Antibody variants against a ribonuclease P protein

This site on the ribonuclease P protein component from Synergistales mixes positive charge with exposed hydrophobic surface. Arginines lie among aromatic and aliphatic residues, and each poses two problems for a binder: a charged tip that is costly to remove from water, and a long, flexible stem to accommodate.

Target sequence: MRLRRREEFDLLFREGKRARGAYVRMLYIKAPEGTGTRIGVAVGKRQGKSCVRNRGRRLLKEAARRLLPWLKEDYWIVLQLSSAGLTKGARDIYFDMADLWRREGLMRADWPGADFTPWTKGEENE

Starting antibody Fv: VH: QVQLVQSGAEVKKPGASVKVSCKGSGYNITYHFTHWVRQAPGQRLEWIGEINPSKNVIKYNQKFKGRVTLTVDISASTAYMELSSLRSEDTAVYYCARLDGSTSSEDATDIWGQGTLVTVSS VL: DVVMTQSPLSLPVTPGEPASISCRSSQSLFSGFSFNFLNWYLQKPGQSPQLLIYGVSKRASGVPDRFSGSGSGTDFTLKISRVEAEDVGVYYCMQEEFFSYTFGQGTKVEIK

Folding the sequences together gives this model.
Amino acid sequence: MRLRRREEFDLLFREGKRARGAYVRMLYIKAPEGTGTRIGVAVGKRQGKSCVRNRGRRLLKEAARRLLPWLKEDYWIVLQLSSAGLTKGARDIYFDMADLWRREGLMRADWPGADFTPWTKGEENE
Amino acid sequence: QVQLVQSGAEVKKPGASVKVSCKGSGYNITYHFTHWVRQAPGQRLEWIGEINPSKNVIKYNQKFKGRVTLTVDISASTAYMELSSLRSEDTAVYYCARLDGSTSSEDATDIWGQGTLVTVSS
Amino acid sequence: DVVMTQSPLSLPVTPGEPASISCRSSQSLFSGFSFNFLNWYLQKPGQSPQLLIYGVSKRASGVPDRFSGSGSGTDFTLKISRVEAEDVGVYYCMQEEFFSYTFGQGTKVEIK
């Protein structure tokens, strides 16, 4: 589920908690019960051309997708990638995000821990 | 009782290097981002860079890249900033700081060292 | 390269009166879902800087409620509802962008 409404984003900026890893920075809030989890991703305009920024957003989305089944319910999260993170691969971003979510207490108790199975098909980045 | 304690003032000649130390007390500097900021007389604060040993992160302001080196001695809980090829415009008070507070989403609480005056004169 | 511009650069004040300091960024801090933070610092005479406001409007621990921050886009404001003698010093805005930090020139607040 993606953040889509300006009001959700504005609330997150005003009242959200912030945390950072080596490459990933996030802003998050516990949303009202039953609203569902919503995730937005961002790479700033000054960080590169459109193709570079699109790759950065894909890195963030893929890491979040791998973690989402174990995320606690009803969180709204915005994820950003640093310029240093734009030079990293999917594995590096995943482990950085996983550590970040664990430290902030966002992972469910049944989460088996960070694990990254590399893509070997003709998918875009690794 | 958490604090950052810096080394004393230094006088250097142009072309020399300076290494300023910053000891974390009451917490383990290894697990935090330590930032370096300077302030020349009558000038604005200027960010130099950051280091976090546990995350293997070092980042420099491009203005200083090639002249500045940030390191941490983990066993001493001490960060260092070394600036080489000194010029008179490098005369400033150099601060170390923990700017982002805890990585656990607690209230933002900055910790600043007392500052170290570095004077570059011939 | 982001430039942060403060005004005024010098602000003589009378205790008990309000004060207002402006900070303008050369580029927007908020665009779509992209975010950066704007913080305010006070450097009292002879002291290291101290955090007053983070995230545009949130007061740091121990900061009195007479301090407030506001703004959006490129324009941000620090207000002091009633200046006290202890509030003298140089006020800096600072943009935090992707582990990079840019300060404004500073605004010197002093009792007239």

All structures and binding outcomes here are computed predictions rather than measurements. Numbering runs sequentially along each chain. Each mutant is built from and compared with the current lead, initially the starting Fv.

The first mutant is light-chain F33W/F35M, in CDR-L1. Phe33 rests against target Leu3 and Phe9, while Phe35 lies among target Phe13, Arg25, Met26, Leu27, Val78 and Gln80, its backbone hydrogen-bonding to Arg25 and Gln80. The mutant ranks far worse. It cannot be placed reliably on the target, so its contacts are unknown. Both replacements are hydrophobic, which suggests that shape matters too.

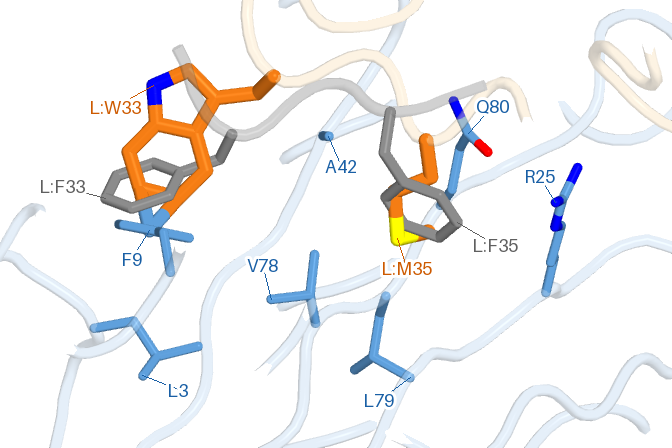
Light-chain F33W/F35M near target Leu3, Phe9, Arg25 and Val78, with old side chains gray, new ones orange and target residues blue. These views use one predicted model apiece and draw its polar contacts as dashes; the discussion ignores those that don't recur across predictions.

Heavy-chain V57D comes with light-chain G32F. Val57 in CDR-H2 contacts target Ala22, and Gly32 in CDR-L1 grazes target Phe9. The pair is predicted to impair binding severely. The binding mode becomes uncertain; a charge beside alanine or crowding at the former glycine could be responsible.

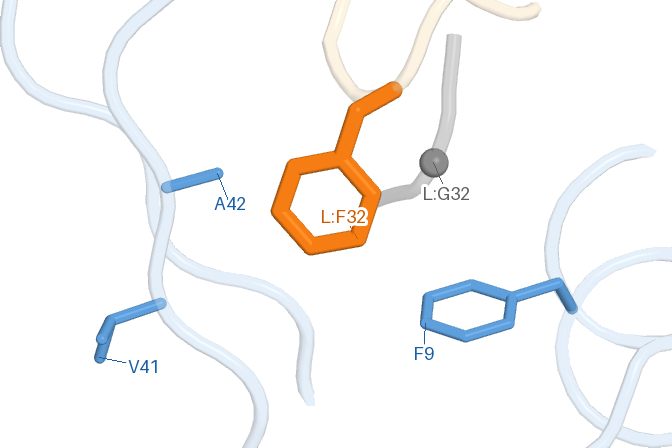
Light-chain G32F with target Phe9, Val41 and Ala42.

Light-chain F37Q replaces a CDR-L1 ring that lies against target Arg18 and Arg25. This is a much poorer predicted binder, with no dependable placement. Arginine can stack on an aromatic face, and a flexible amide is probably a weak substitute.

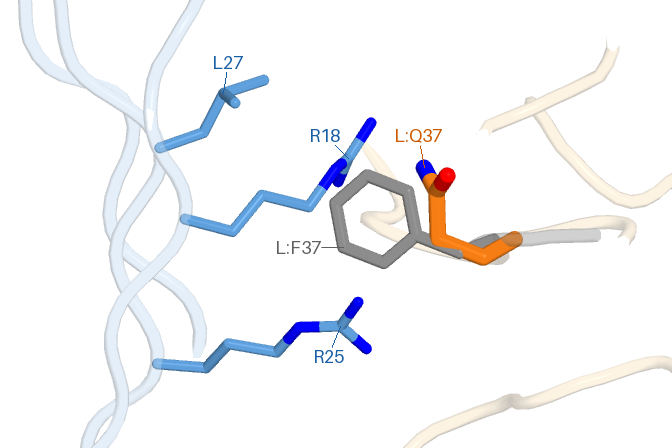
Light-chain F37Q with target Arg18, Arg25 and Leu27.

Heavy-chain F33E puts an acid in CDR-H1, where phenylalanine contacts target Arg20. It ranks far below the current lead, and no new salt bridge can be established from the uncertain model. Arg20 already pairs with heavy-chain Glu50, so it may gain more from a ring than from another carboxylate.

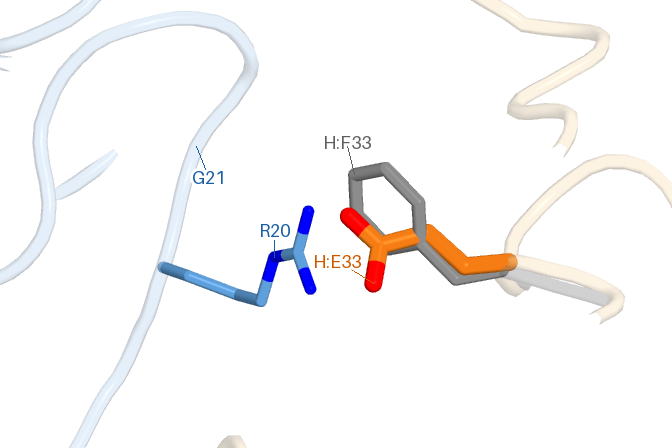
Heavy-chain F33E, overlaid on the current lead's pose, with target Arg20.

Light-chain F33D/F98I alters the ring beside target Leu3 and Phe9, along with a CDR-L3 ring touching target Gly44, Gln47 and Gln80. The mutant ranks worse. Its contacts are unresolved. Aspartate seems ill suited to hydrophobic neighbors, though its effect cannot be separated from the isoleucine's.

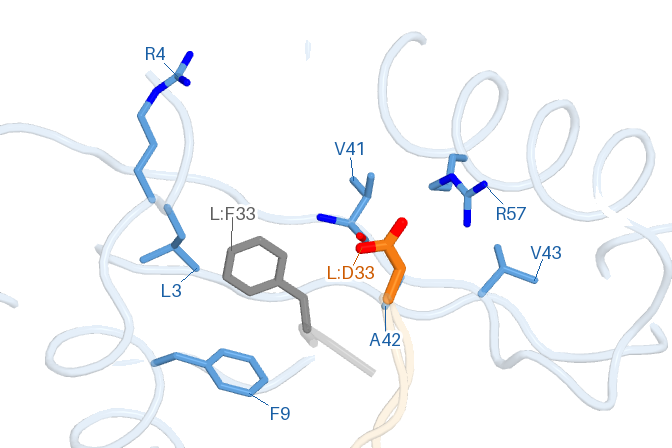
Light-chain F33D, overlaid on the current lead's pose, with target Leu3, Arg4 and Phe9.

Heavy-chain S105F is paired with light-chain K58R. Ser105 in CDR-H3 touches target Lys17, and Lys58 in CDR-L2 hydrogen-bonds to the backbone of target Gly16. Predicted binding is greatly impaired. No trustworthy geometry shows why, although both replacements need more room.

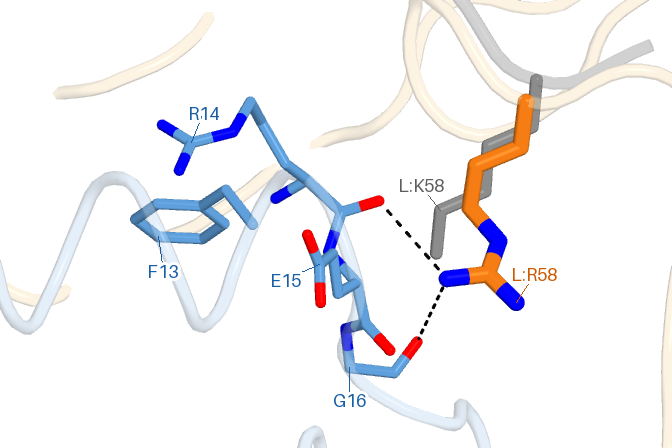
Light-chain K58R with target Phe13, Arg14, Glu15 and Gly16.

Light-chain F35E/F98L exchanges the ring on target Phe13, Leu27 and Val78 for an acid, and the ring by target Gly44 and Gln47 for leucine. The result is a far poorer predicted binder. Its orientation is unsettled. Burying a charge on the hydrophobic patch is a plausible cost, and the leucine may contribute.

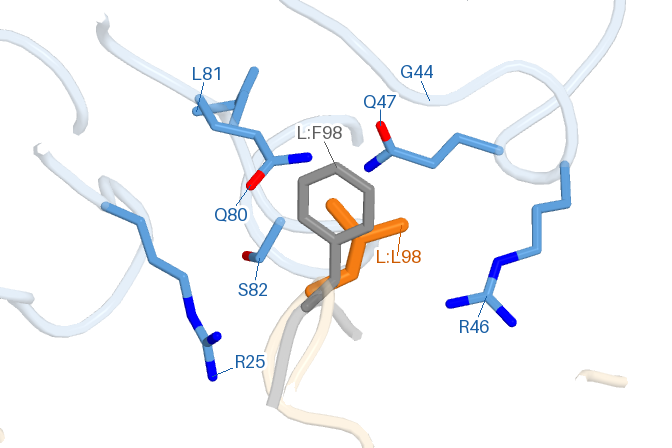
Light-chain F98L with target Gly44, Gln47 and Gln80.

Heavy-chain F33Q with light-chain F35Y removes the ring at target Arg20 and adds a hydroxyl to the one at target Leu27 and Val78. Together they rank much worse, leaving no credible model of the interface. Lost arginine stacking or a buried, unpaired hydroxyl could account for this.

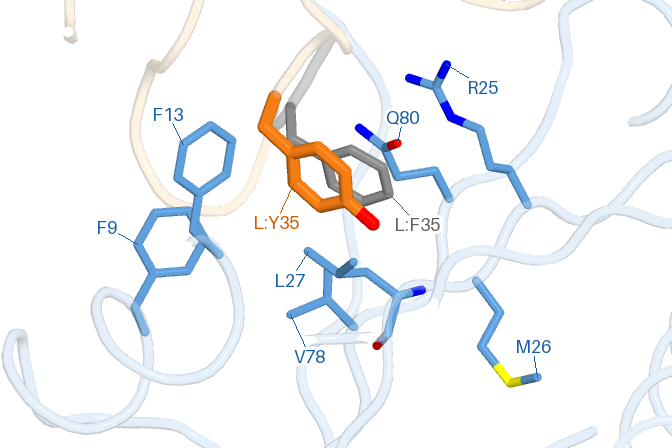
Light-chain F35Y with target Phe13, Leu27, Val78 and Gln80.

Light-chain F35S, on its own, puts a small polar residue where the ring meets target Phe13, Leu27 and Val78. It is predicted to impair binding sharply. New contacts cannot be assigned, but serine retains the same backbone groups, so the missing side-chain packing is the likely cause.

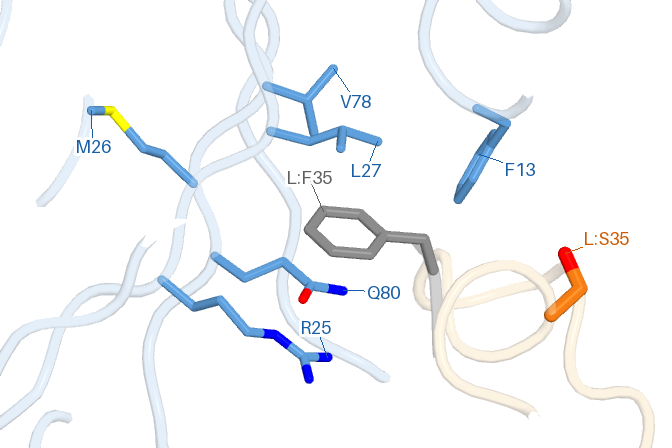
Light-chain F35S, overlaid on the current lead's pose, with target Phe13, Leu27 and Val78.

Heavy-chain F33D/S105K introduces charges at positions that touch target Arg20 and Lys17, respectively. This mutant ranks far worse and has no well-defined placement. It may suffer from losing the ring, from bringing two lysines together, or from both.

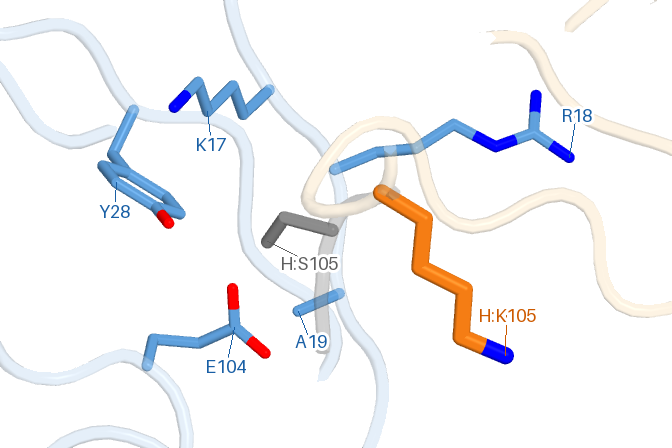
Heavy-chain S105K, overlaid on the current lead's pose, with target Lys17, Arg18 and Glu104.

Heavy-chain E50Q neutralizes the CDR-H2 residue that forms a salt bridge with target Arg20. A much poorer predicted binder results. The modeled complex is unreliable, but glutamine is so close to glutamate in size that the loss points to charge.

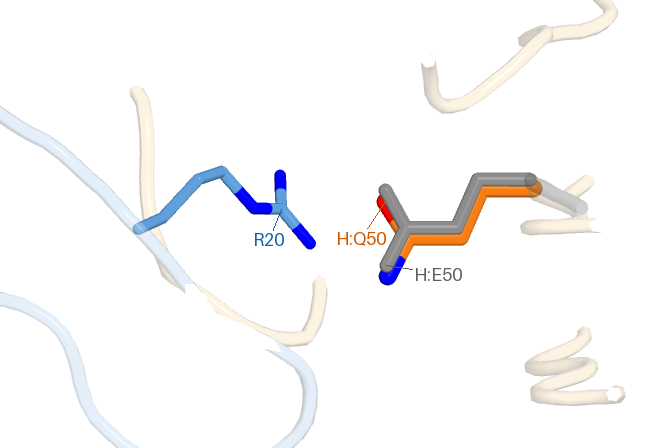
Heavy-chain E50Q, overlaid on the current lead's pose, with target Arg20.

Light-chain F35T offers a short, branched side chain in place of the ring on target Phe13, Leu27 and Val78. It ranks far worse, with contacts that remain uncertain. Threonine's methyl group presumably covers too little of this patch.

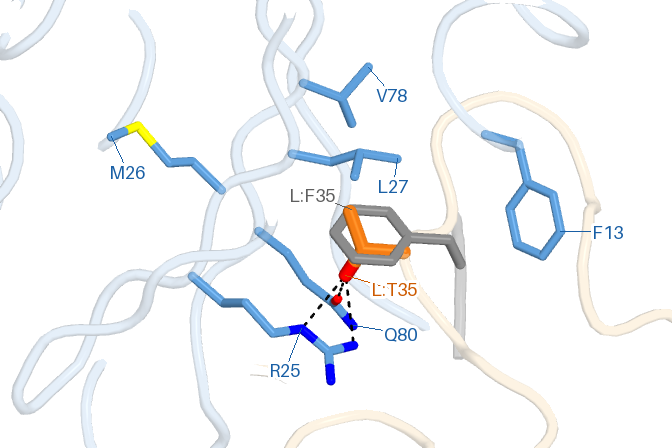
Light-chain F35T with target Phe13, Arg25, Leu27 and Val78.

Light-chain F37G removes the side chain beside target Arg18 and Arg25. The change is predicted to impair binding greatly, and no clear binding mode emerges. Glycine may loosen the loop, but the similar outcome with glutamine suggests that the ring itself matters.

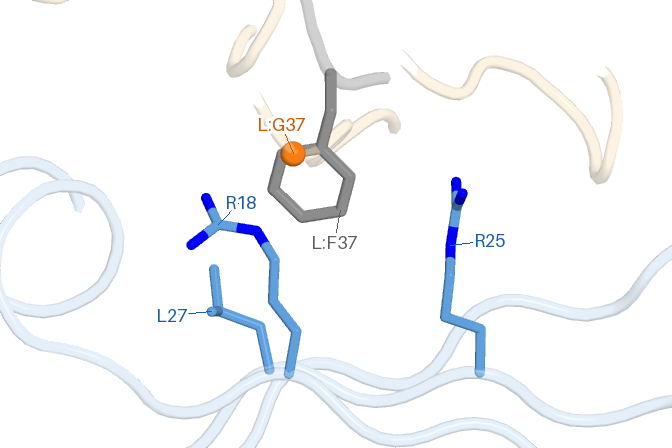
Light-chain F37G with target Arg18, Arg25 and Leu27.

Heavy-chain F33D with light-chain F35Y revisits the rings on target Arg20 and on the target's Leu27 patch. The combination ranks much worse and cannot be positioned with confidence. Since an acid alone at heavy-chain position 33 also ranks far worse, this says little about the tyrosine.

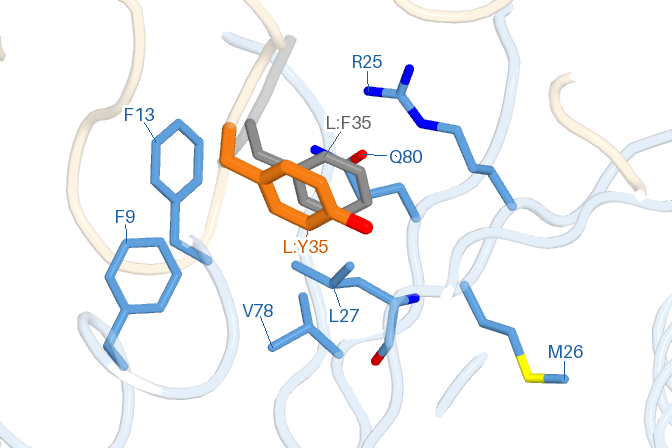
Light-chain F35Y with target Phe9, Phe13, Leu27 and Val78.

Light-chain F99D puts an acid in CDR-L3, where the ring contacts target Arg20, Tyr23, Arg25 and Ser82. The mutant ranks far better and becomes the current lead. The aspartate sits against target Ser82 and Ser83, hydrogen-bonding to both the side chain and backbone of Ser83. Light-chain Phe98 leaves target Gly44 and Gln47 for Arg20 and Tyr23, and light-chain Glu97 adds packing against target Arg46. Heavy-chain Lys55 loses its salt bridge to the target's own Asp99. The likely gain is a polar anchor, with the neighboring ring taking over part of the vacated surface.

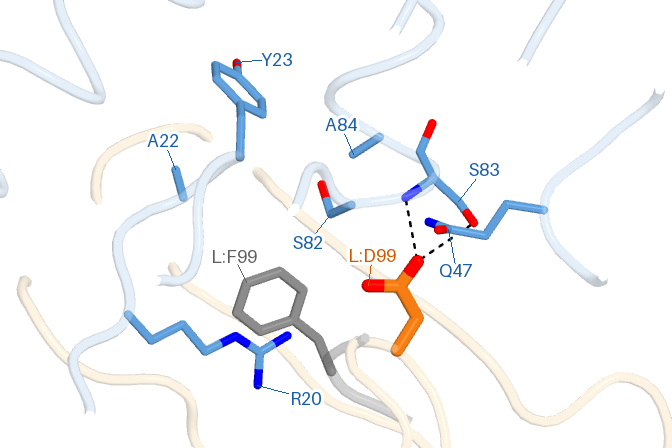
Light-chain F99D with target Arg20, Tyr23, Ser82 and Ser83.

Heavy-chain F33W/D100L is added to that lead, in which Phe33 touches target Arg20 and Ala22, while Asp100 in CDR-H3 has no consistent target partner. The pair is predicted to improve binding and is carried forward. Trp33 keeps the Arg20 contact, and Leu100 only brushes target Arg18. Heavy-chain Ser102 gains a hydrogen bond to target Glu104, and heavy-chain Thr103 settles against Arg18, although heavy-chain Lys59 now brings a positive charge near Arg20. A broader ring may suit the arginine, or the leucine may reshape CDR-H3; neither change is tested alone.

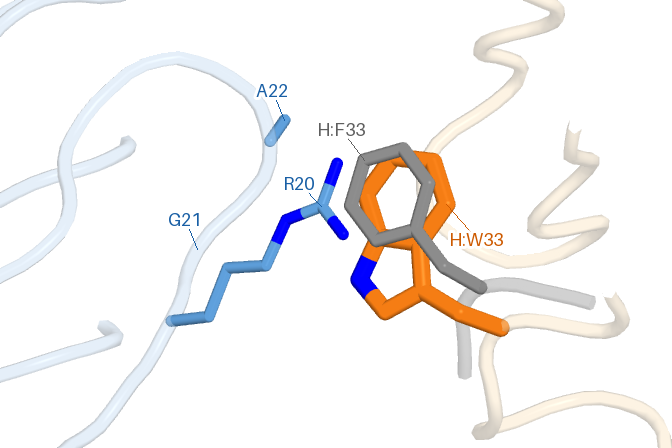
Heavy-chain F33W with target Arg20, Gly21 and Ala22.

Light-chain G32N adds an amide where glycine makes glancing contact with target Phe9. Predicted binding is essentially unchanged, so the current lead keeps glycine. The asparagine finds no lasting partner. A backbone hydrogen bond to target Arg18 passes from heavy-chain Gly101 to Leu100, light-chain Phe35 gains contact with target Met26, and light-chain Asp99 loses packing against target Ser82 and Ser83. These shifts may roughly cancel.

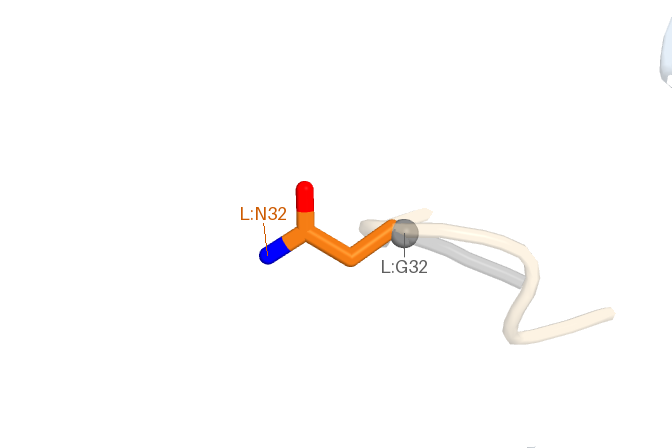
Light-chain G32N, with no target residue near enough to draw.

The best design carries light-chain F99D and heavy-chain F33W/D100L. It is a far better predicted binder than the start, and its interface is modeled with confidence.

Final sequence: VH: QVQLVQSGAEVKKPGASVKVSCKGSGYNITYHWTHWVRQAPGQRLEWIGEINPSKNVIKYNQKFKGRVTLTVDISASTAYMELSSLRSEDTAVYYCARLLGSTSSEDATDIWGQGTLVTVSS VL: DVVMTQSPLSLPVTPGEPASISCRSSQSLFSGFSFNFLNWYLQKPGQSPQLLIYGVSKRASGVPDRFSGSGSGTDFTLKISRVEAEDVGVYYCMQEEFDSYTFGQGTKVEIK

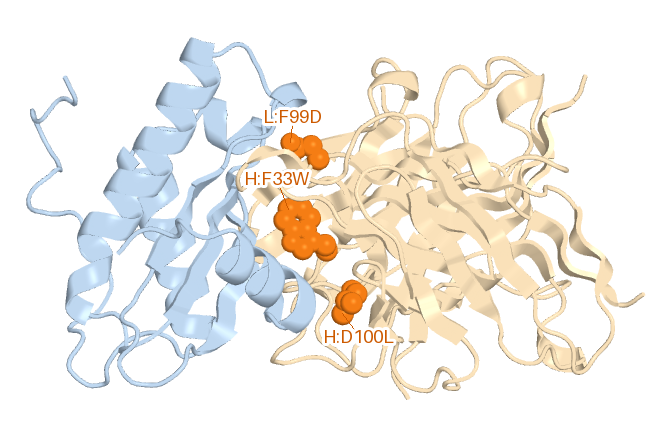
The final complex, with the target pale blue, the binder pale orange and side chains that differ from the start as orange spheres.

The predictions favor meeting this target's arginines with both rings and acids. Target Arg20 is served by an aromatic residue at heavy-chain position 33, by light-chain Phe98 and by the charge of heavy-chain Glu50. Light-chain Phe37 covers target Arg18, Phe13 and Leu27, while light-chain Phe35 occupies the patch around target Leu27 and Val78. Light-chain Glu96 pairs with target Arg18 and Arg25, and light-chain Glu97 with target Arg46, though neither acid is varied here. At light-chain position 99, the preference is for a short acid able to hydrogen-bond to target Ser83.

The changes to avoid, on these predictions, are small or polar replacements at light-chain positions 35 and 37, an acid at heavy-chain position 33, and neutralization of heavy-chain Glu50. Even on this basic surface, a new acid appears useful only where it has specific partners and the important aromatic packing is preserved.